A tyrosine on a strand of the target, an N-acetyltransferase from Coprobacillaceae, offered both its ring and its backbone to a 64-residue minibinder built around two helices. Basic side chains and other aromatic rings surrounded it.

Target sequence: MQLKYVNRQVRKEIQAIYEASFPENERVSFSHLLKQARHRNAYFYYALHHHKKVGLIYLIEYQDIVFIFYLAIKEEYRGRGLGSQILKTVLNHYPYHRIILNIEAGDDEEQVKRRDFYLKNGFELADYQTIENKVIYQMLYFQGYVSKKEYFEMVIDYFGQDVFNQYYVTGEDEDE

Starting binder: MKKMTPEEIRISKEHEMESFLRGFNHFLEQREEGSLDDEEVEELLEKFARKYDRVKERKRKLDE

Predicted complex (target, then binder):
Amino acid sequence: MQLKYVNRQVRKEIQAIYEASFPENERVSFSHLLKQARHRNAYFYYALHHHKKVGLIYLIEYQDIVFIFYLAIKEEYRGRGLGSQILKTVLNHYPYHRIILNIEAGDDEEQVKRRDFYLKNGFELADYQTIENKVIYQMLYFQGYVSKKEYFEMVIDYFGQDVFNQYYVTGEDEDE
Amino acid sequence: MKKMTPEEIRISKEHEMESFLRGFNHFLEQREEGSLDDEEVEELLEKFARKYDRVKERKRKLDE
Repeated sequence: MQLKYVNRQVRKEIQAIYEASFPENERVSFSHLLKQARHRNAYFYYALHHHKKVGLIYLIEYQDIVFIFYLAIKEEYRGRGLGSQILKTVLNHYPYHRIILNIEAGDDEEQVKRRDFYLKNGFELADYQTIENKVIYQMLYFQGYVSKKEYFEMVIDYFGQDVFNQYYVTGEDEDE
Repeated sequence: MKKMTPEEIRISKEHEMESFLRGFNHFLEQREEGSLDDEEVEELLEKFARKYDRVKERKRKLDE
């Protein structure tokens, strides 16, 4: 398994994987992802396995935190353990970072499968959820707990305050 | 809430340079393959220069 930075040469193919993998309400524009990966603390990889472009992973770095924003395997390559291989490659790259992600909260079949995938790979459920663009997300972490405050600081650093204020619910989850 | 210990925080910050080098090496390998155009090379060089400066400044503050 080899990870490479998404570039103009592979852009159309990776964009197709991205758009096939995530519903529109979860998608940031592809041009925004590329721009952030070029100029900010974000890293947009595609995955090669036996010379095939099998998937993508998008990372946001903030201090000692790494947020896995998107992870997808192209549909024809699913069910072969490639998602775990990509994830392990990334985890090995960051042996001392606190690594987080979120998934849509709930108990339908797909939500449980996604949760079980990350639990199998050593992630733990955090003690909080967030509401982002009207969707409830469960936070998960690896190698160290990340507070909601720290997560929101990262979101503001990546998206800016205006986007944060528009889409993220705050205030009611402060410690009492 | 679980927090990292002071030692865990210190170790993490010291390893930020390692993370920088790994990301920069990925860029250099991909540049050698010829798959990055001149604009992409310039953009990534500027990005990694800024990251290096940030990592160096955080290490300096840790050493104080």

Every structure and binding outcome described here was computed, not measured. Each design was compared with the parent sequence, the best binder so far, and its edits were carried forward only where stated.

The first design was Q30P/K51L. Binder Gln30 had hydrogen-bonded to the backbone of target Tyr5, and Lys51 had bonded to target Tyr43 and Glu61. Modelled with the target, the variant seemed a far weaker binder, with no reliable placement. Proline probably disrupted the first helix, and leucine could not replace lysine's polar bonds.

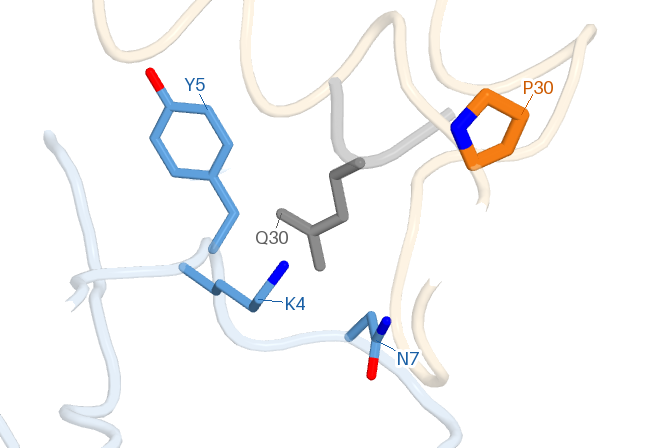
Q30P laid onto the parent's pose, with the old side chain gray, the new one orange and target Lys4, Tyr5 and Asn7 blue. Here and below, any dashes link polar atoms that lie close in one sampled model; the discussion ignores those that don't recur across predictions.

In S19A/K47R/R50F, Ser19 had grazed target His93, Lys47 had hydrogen-bonded to the target backbone at Ala37, Arg40 and Ala42, and Arg50 to that of His39. The edits shifted predicted binding sharply for the worse. No dependable pose emerged, perhaps because those backbone carbonyls suited the original donors.

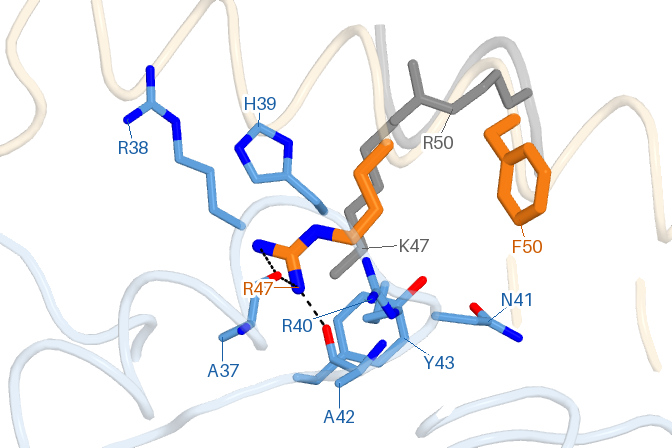
K47R and R50F beside target Ala37 through Tyr43.

R22I/F27L changed Arg22, which had rested on target His93, and Phe27, which had brushed target Tyr5. The prediction was improved binding, and this became the parent sequence. Both new residues kept those contacts, while binder Ser19 gained a bond to the target's His93 backbone and binder His26 reached target Tyr45. Smaller side chains may have let the helix settle.

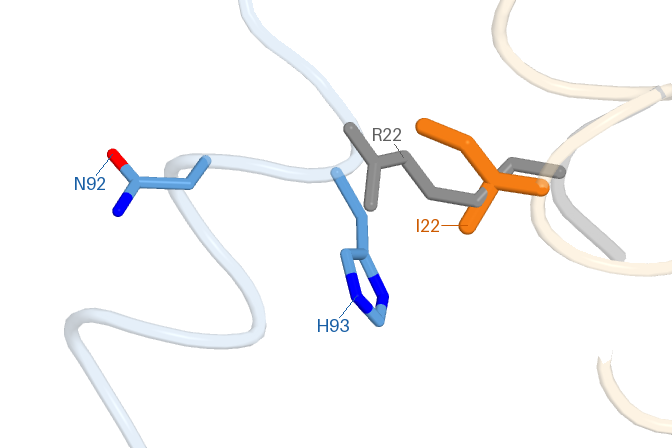
R22I near target Asn92 and His93.

E39I/E43R replaced glutamates that had formed salt bridges with target Arg8 and Arg38, respectively. The modelled variant appeared to bind far more weakly. Ile39 made no lasting contact and Arg43 lay against target Arg38, suggesting that attraction had given way to repulsion.

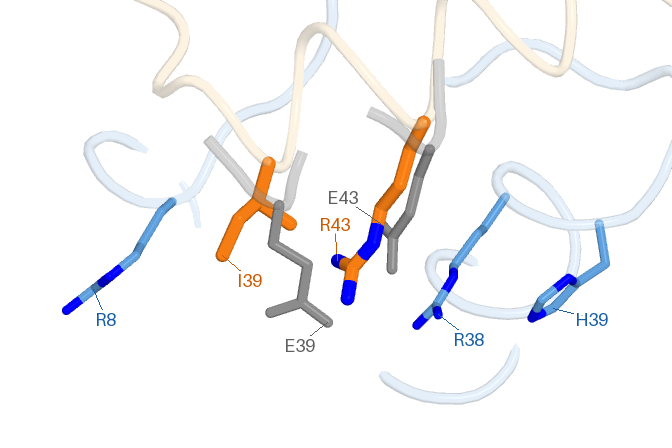
E43R and E39I with target Arg8, Arg38 and His39.

In H26I/E40N/K47Y, His26 had touched target Tyr5 and Tyr45, Glu40 had paired with target Arg8 and Arg38, and Lys47 had held the target backbone. Placed in the parent sequence, the edits greatly reduced expected binding. The pose was uncertain, and any of these losses could have been responsible.

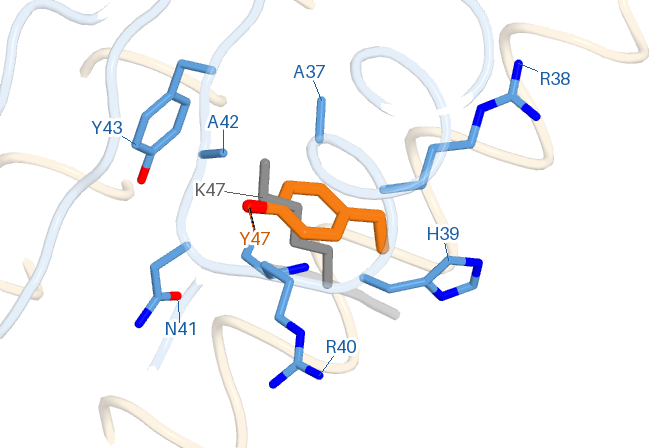
K47Y beside target Ala37 through Tyr43.

K3L/E33R altered Lys3, which had lacked a stable partner, and Glu33, which had formed a salt bridge with target Lys4. Computed binding weakened relative to the parent. Leu3 reached target Tyr145, but Arg33 put a positive charge beside target Lys4, the likelier cause.

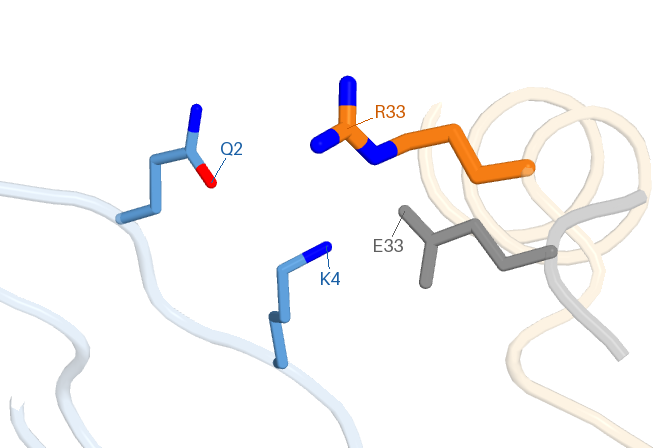
E33R near target Gln2 and Lys4.

I22N/E33R combined the same charge reversal with an edit to Ile22, which had leaned on target His93. In the model, this was a much weaker binder. Asn22 still touched that histidine, and Arg33 again faced target Lys4. The steeper drop hinted that position 22 preferred a nonpolar side chain.

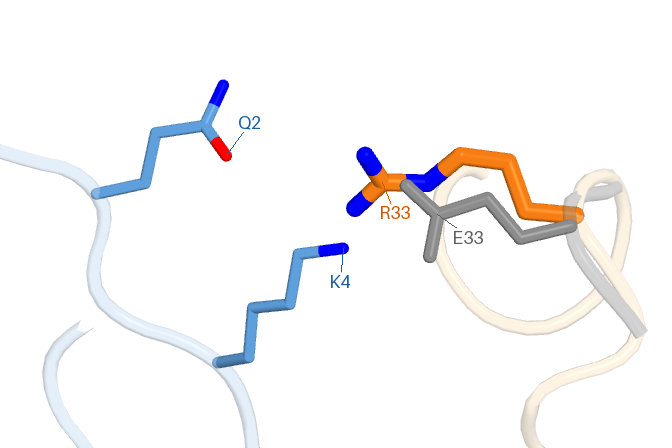
E33R with target Gln2 and Lys4.

In M1L/S12H, Met1 had contacted target Asp127 and Tyr145, and Ser12 had bonded to the backbone of target Tyr96. The edits left predicted binding about where it was. Those contacts persisted, and His12 also reached target Asp64 and His97, to no evident benefit.

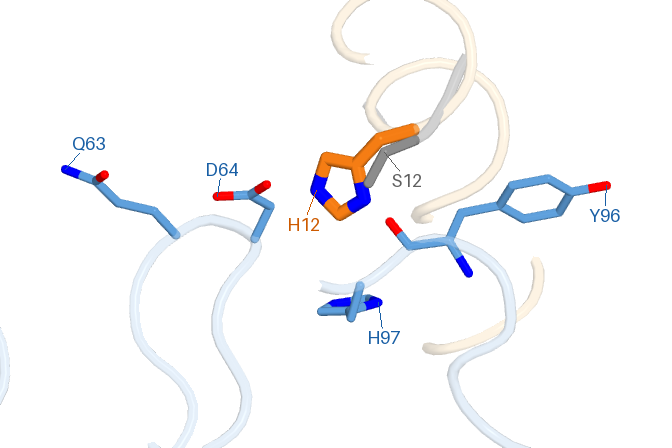
S12H among target Gln63, Asp64, Tyr96 and His97.

K3F/L44F/R54E replaced the unengaged Lys3, Leu44 from against target Arg38, and Arg54, a hydrogen-bond donor to target Asn41. The binding prediction was essentially unchanged. Phe3 met target Tyr145 and Phe44 added target Tyr5, while Glu54 lost the hydrogen bond, so gains and losses may have cancelled.

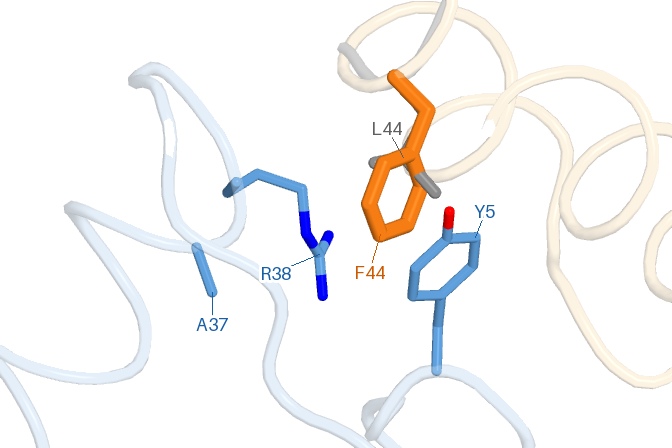
L44F near target Tyr5, Ala37 and Arg38.

M1W/K47L took Met1 from beside target Asp127 and Tyr145, and Lys47 from its backbone partners. The modelled complex pointed to far weaker binding. Trp1 retained target Tyr145, while Leu47 merely lay against target Arg38. Leucine's side chain cannot donate hydrogen bonds, which probably explained the drop.

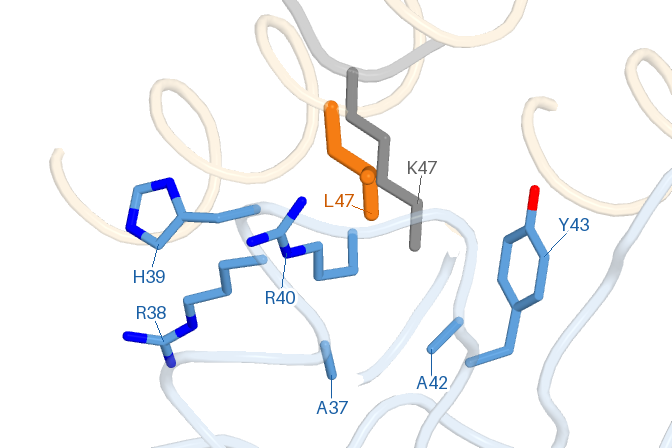
K47L with target Ala37, Arg38, Arg40 and Ala42.

In K2Y/S19L, Lys2 had skimmed target Tyr145, and Ser19 had bonded to the backbone of target His93. The pair hardly moved computed binding. Tyr2 made backbone hydrogen bonds with target Tyr141 and Tyr145, whereas Leu19 lost serine's bond but stayed against target Tyr94. Extra contacts at the binder's tail brought no apparent net gain.

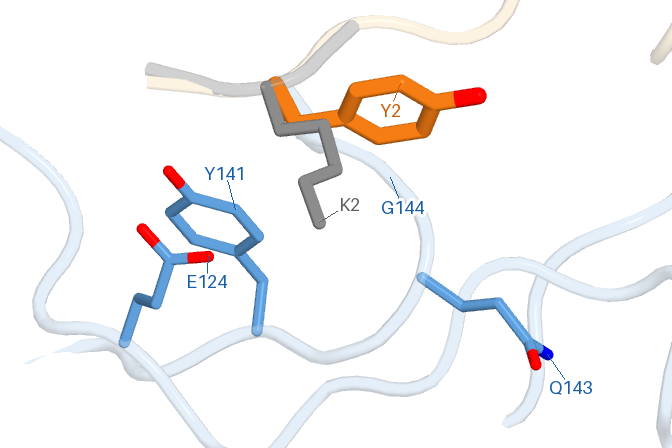
K2Y near target Glu124, Tyr141, Gln143 and Gly144.

L36F/D37L/R54H edited Leu36, which had touched target Asn7, Asp37, which had paired with target Arg8, and Arg54, which had bonded to target Asn41. Predicted binding fell far below the parent's. No trustworthy pose remained, though losing an acid beside the arginine plausibly contributed.

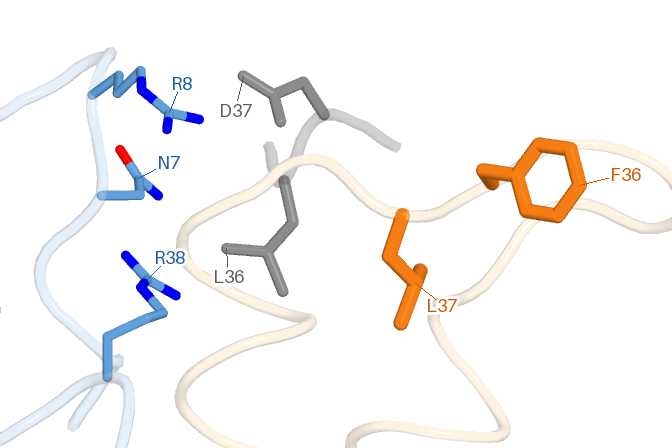
L36F and D37L laid onto the parent's pose, near target Asn7, Arg8 and Arg38.

In E16I/F48W, Glu16 had scarcely reached target Gln63, and Phe48 had nestled against target Tyr5 and Tyr43. The variant was modelled as a far weaker binder. Ile16 had no persistent contact, and Trp48 kept only target Tyr43. The larger ring may have fitted poorly between the tyrosines.

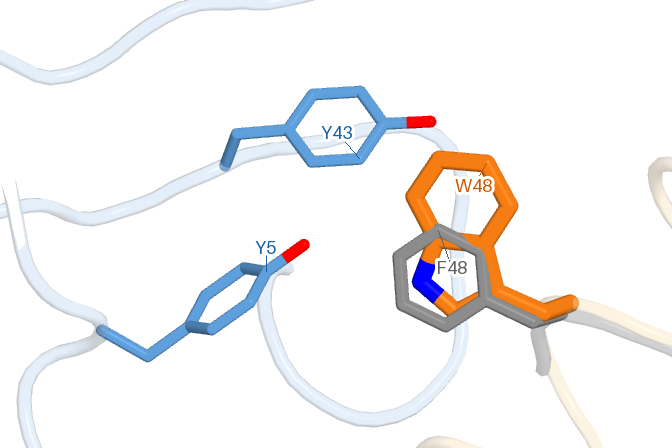
F48W with target Tyr5 and Tyr43.

M4N/I22V/Q30D changed residues that had touched, in order, target Arg98, His93, and Lys4 with Tyr5. Together they left expected binding roughly level. Asn4 made only glancing contacts, Val22 stayed on the histidine, and Asp30 kept the bond to target Tyr5's backbone while adding a salt bridge to target Lys4. That gain perhaps offset lost packing.

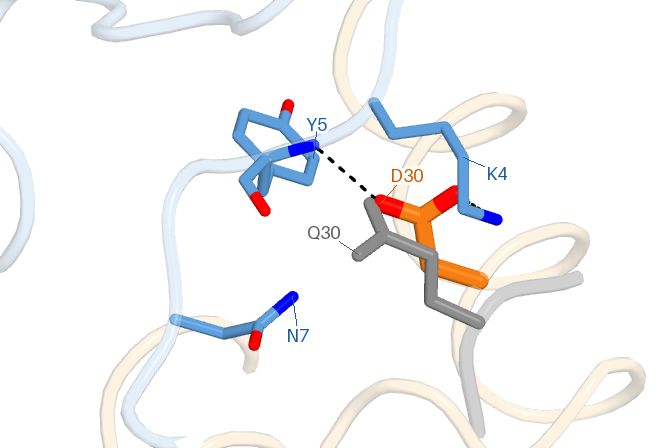
Q30D beside target Lys4, Tyr5 and Asn7.

In H26F/S35N, His26 had lain against target Tyr5 and Tyr45, and Ser35's backbone had bonded to target Asn7. The computed verdict was stronger binding, and both edits joined the parent sequence. Phe26 additionally reached target His93, while Asn35 added hydrogen bonds to target Asn7, Tyr46 and the Tyr5 backbone. Fuller aromatic packing, a better-anchored loop, or both could have helped.

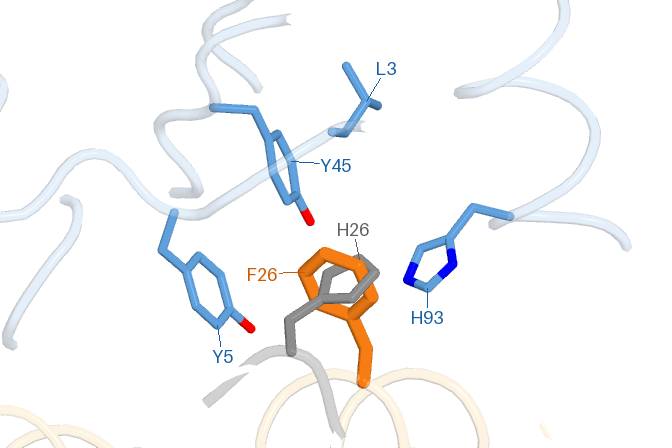
H26F among target Leu3, Tyr5, Tyr45 and His93.

Q30N/E33D/K59M replaced Gln30, bonded to the backbone of target Tyr5, Glu33, paired with target Lys4, and Lys59, which had no regular contact. Modelled in the complex, this design seemed a stronger binder and became the parent sequence. Asn30 and Asp33 preserved those bonds, binder Phe26 reached target Leu3, and binder Glu18 bonded to target Tyr96. Shorter side chains may have done the same work with less flexibility to lose.

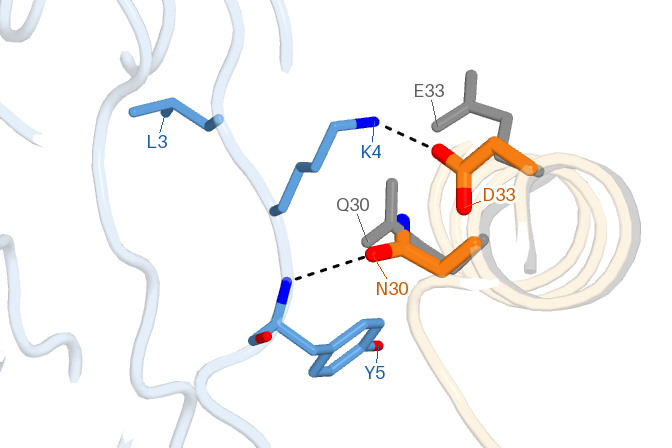
Q30N and E33D along target Leu3, Lys4 and Tyr5.

In I22L/L44M/K47L, Ile22 had touched target His93 and Pro95, Leu44 had touched target Tyr5 and Arg38, and Lys47 had gripped the target backbone. The edits shifted predicted binding very unfavorably. The binder could not be placed reliably, and suspicion again fell on the loss of Lys47, although it was never edited alone.

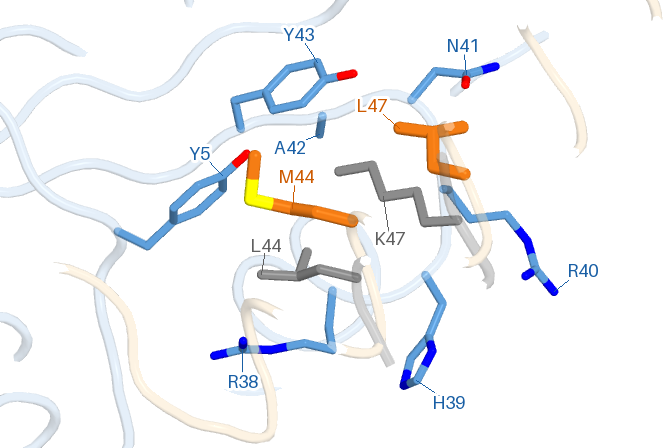
K47L and L44M laid onto the parent's pose, near target Tyr5 and Arg38 through Tyr43.

L44R/R58A altered Leu44, seated against target Tyr5 and Arg38, and Arg58, which had grazed target Gln63. Binding was predicted to weaken relative to the parent. Arg44 bonded to the backbone of target Val6, but binder Asp37 and Glu40 lost their respective salt bridges to target Arg8 and Arg38. Another positive charge probably disturbed this basic patch.

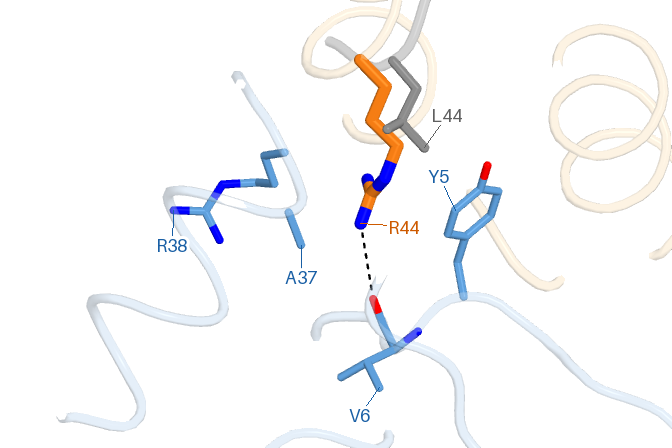
L44R near target Tyr5, Val6, Ala37 and Arg38.

The best design overall carried R22I/H26F/F27L/Q30N/E33D/S35N/K59M. It had a confidently modelled interface and was predicted to bind far better than the starting binder.

Final binder: MKKMTPEEIRISKEHEMESFLIGFNFLLENREDGNLDDEEVEELLEKFARKYDRVKERMRKLDE

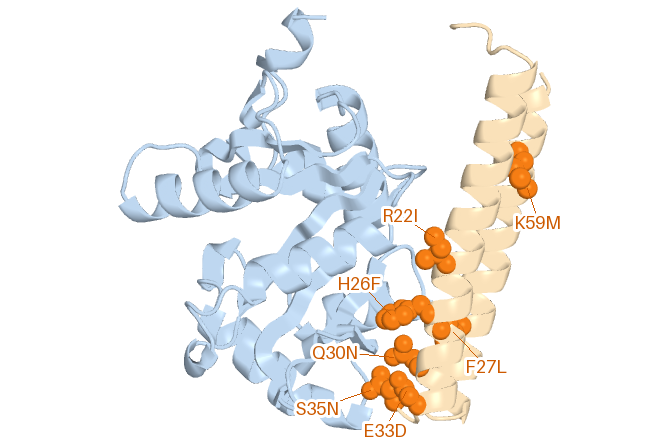
The final complex, with the target pale blue, the binder pale orange and side chains that differ from the start as orange spheres.

Along the binder's first helix, the predictions favored a branched nonpolar residue at 22 against target His93, phenylalanine at 26 among target Leu3, Tyr5, Tyr45 and His93, and leucine at 27. Short polar residues, binder Asn30, Asp33 and Asn35, suited the target stretch from Lys4 to Asn7. Because edits came in groups, each individual preference remained an inference.

In the loop and second helix, the predictions favored acids at 37, 39, 40 and 43 facing target Arg8 and Arg38, a hydrophobic residue at 44, phenylalanine at 48, and lysines at 47 and 51 for the target's backbone carbonyls and Glu61, respectively. Extra contacts at the binder's amino terminus earned little. The models argued against replacing binder Lys47, putting proline at 30 or tryptophan at 48, and bringing positive charge to 33, 43 or 44, opposite the target's own lysine and arginines.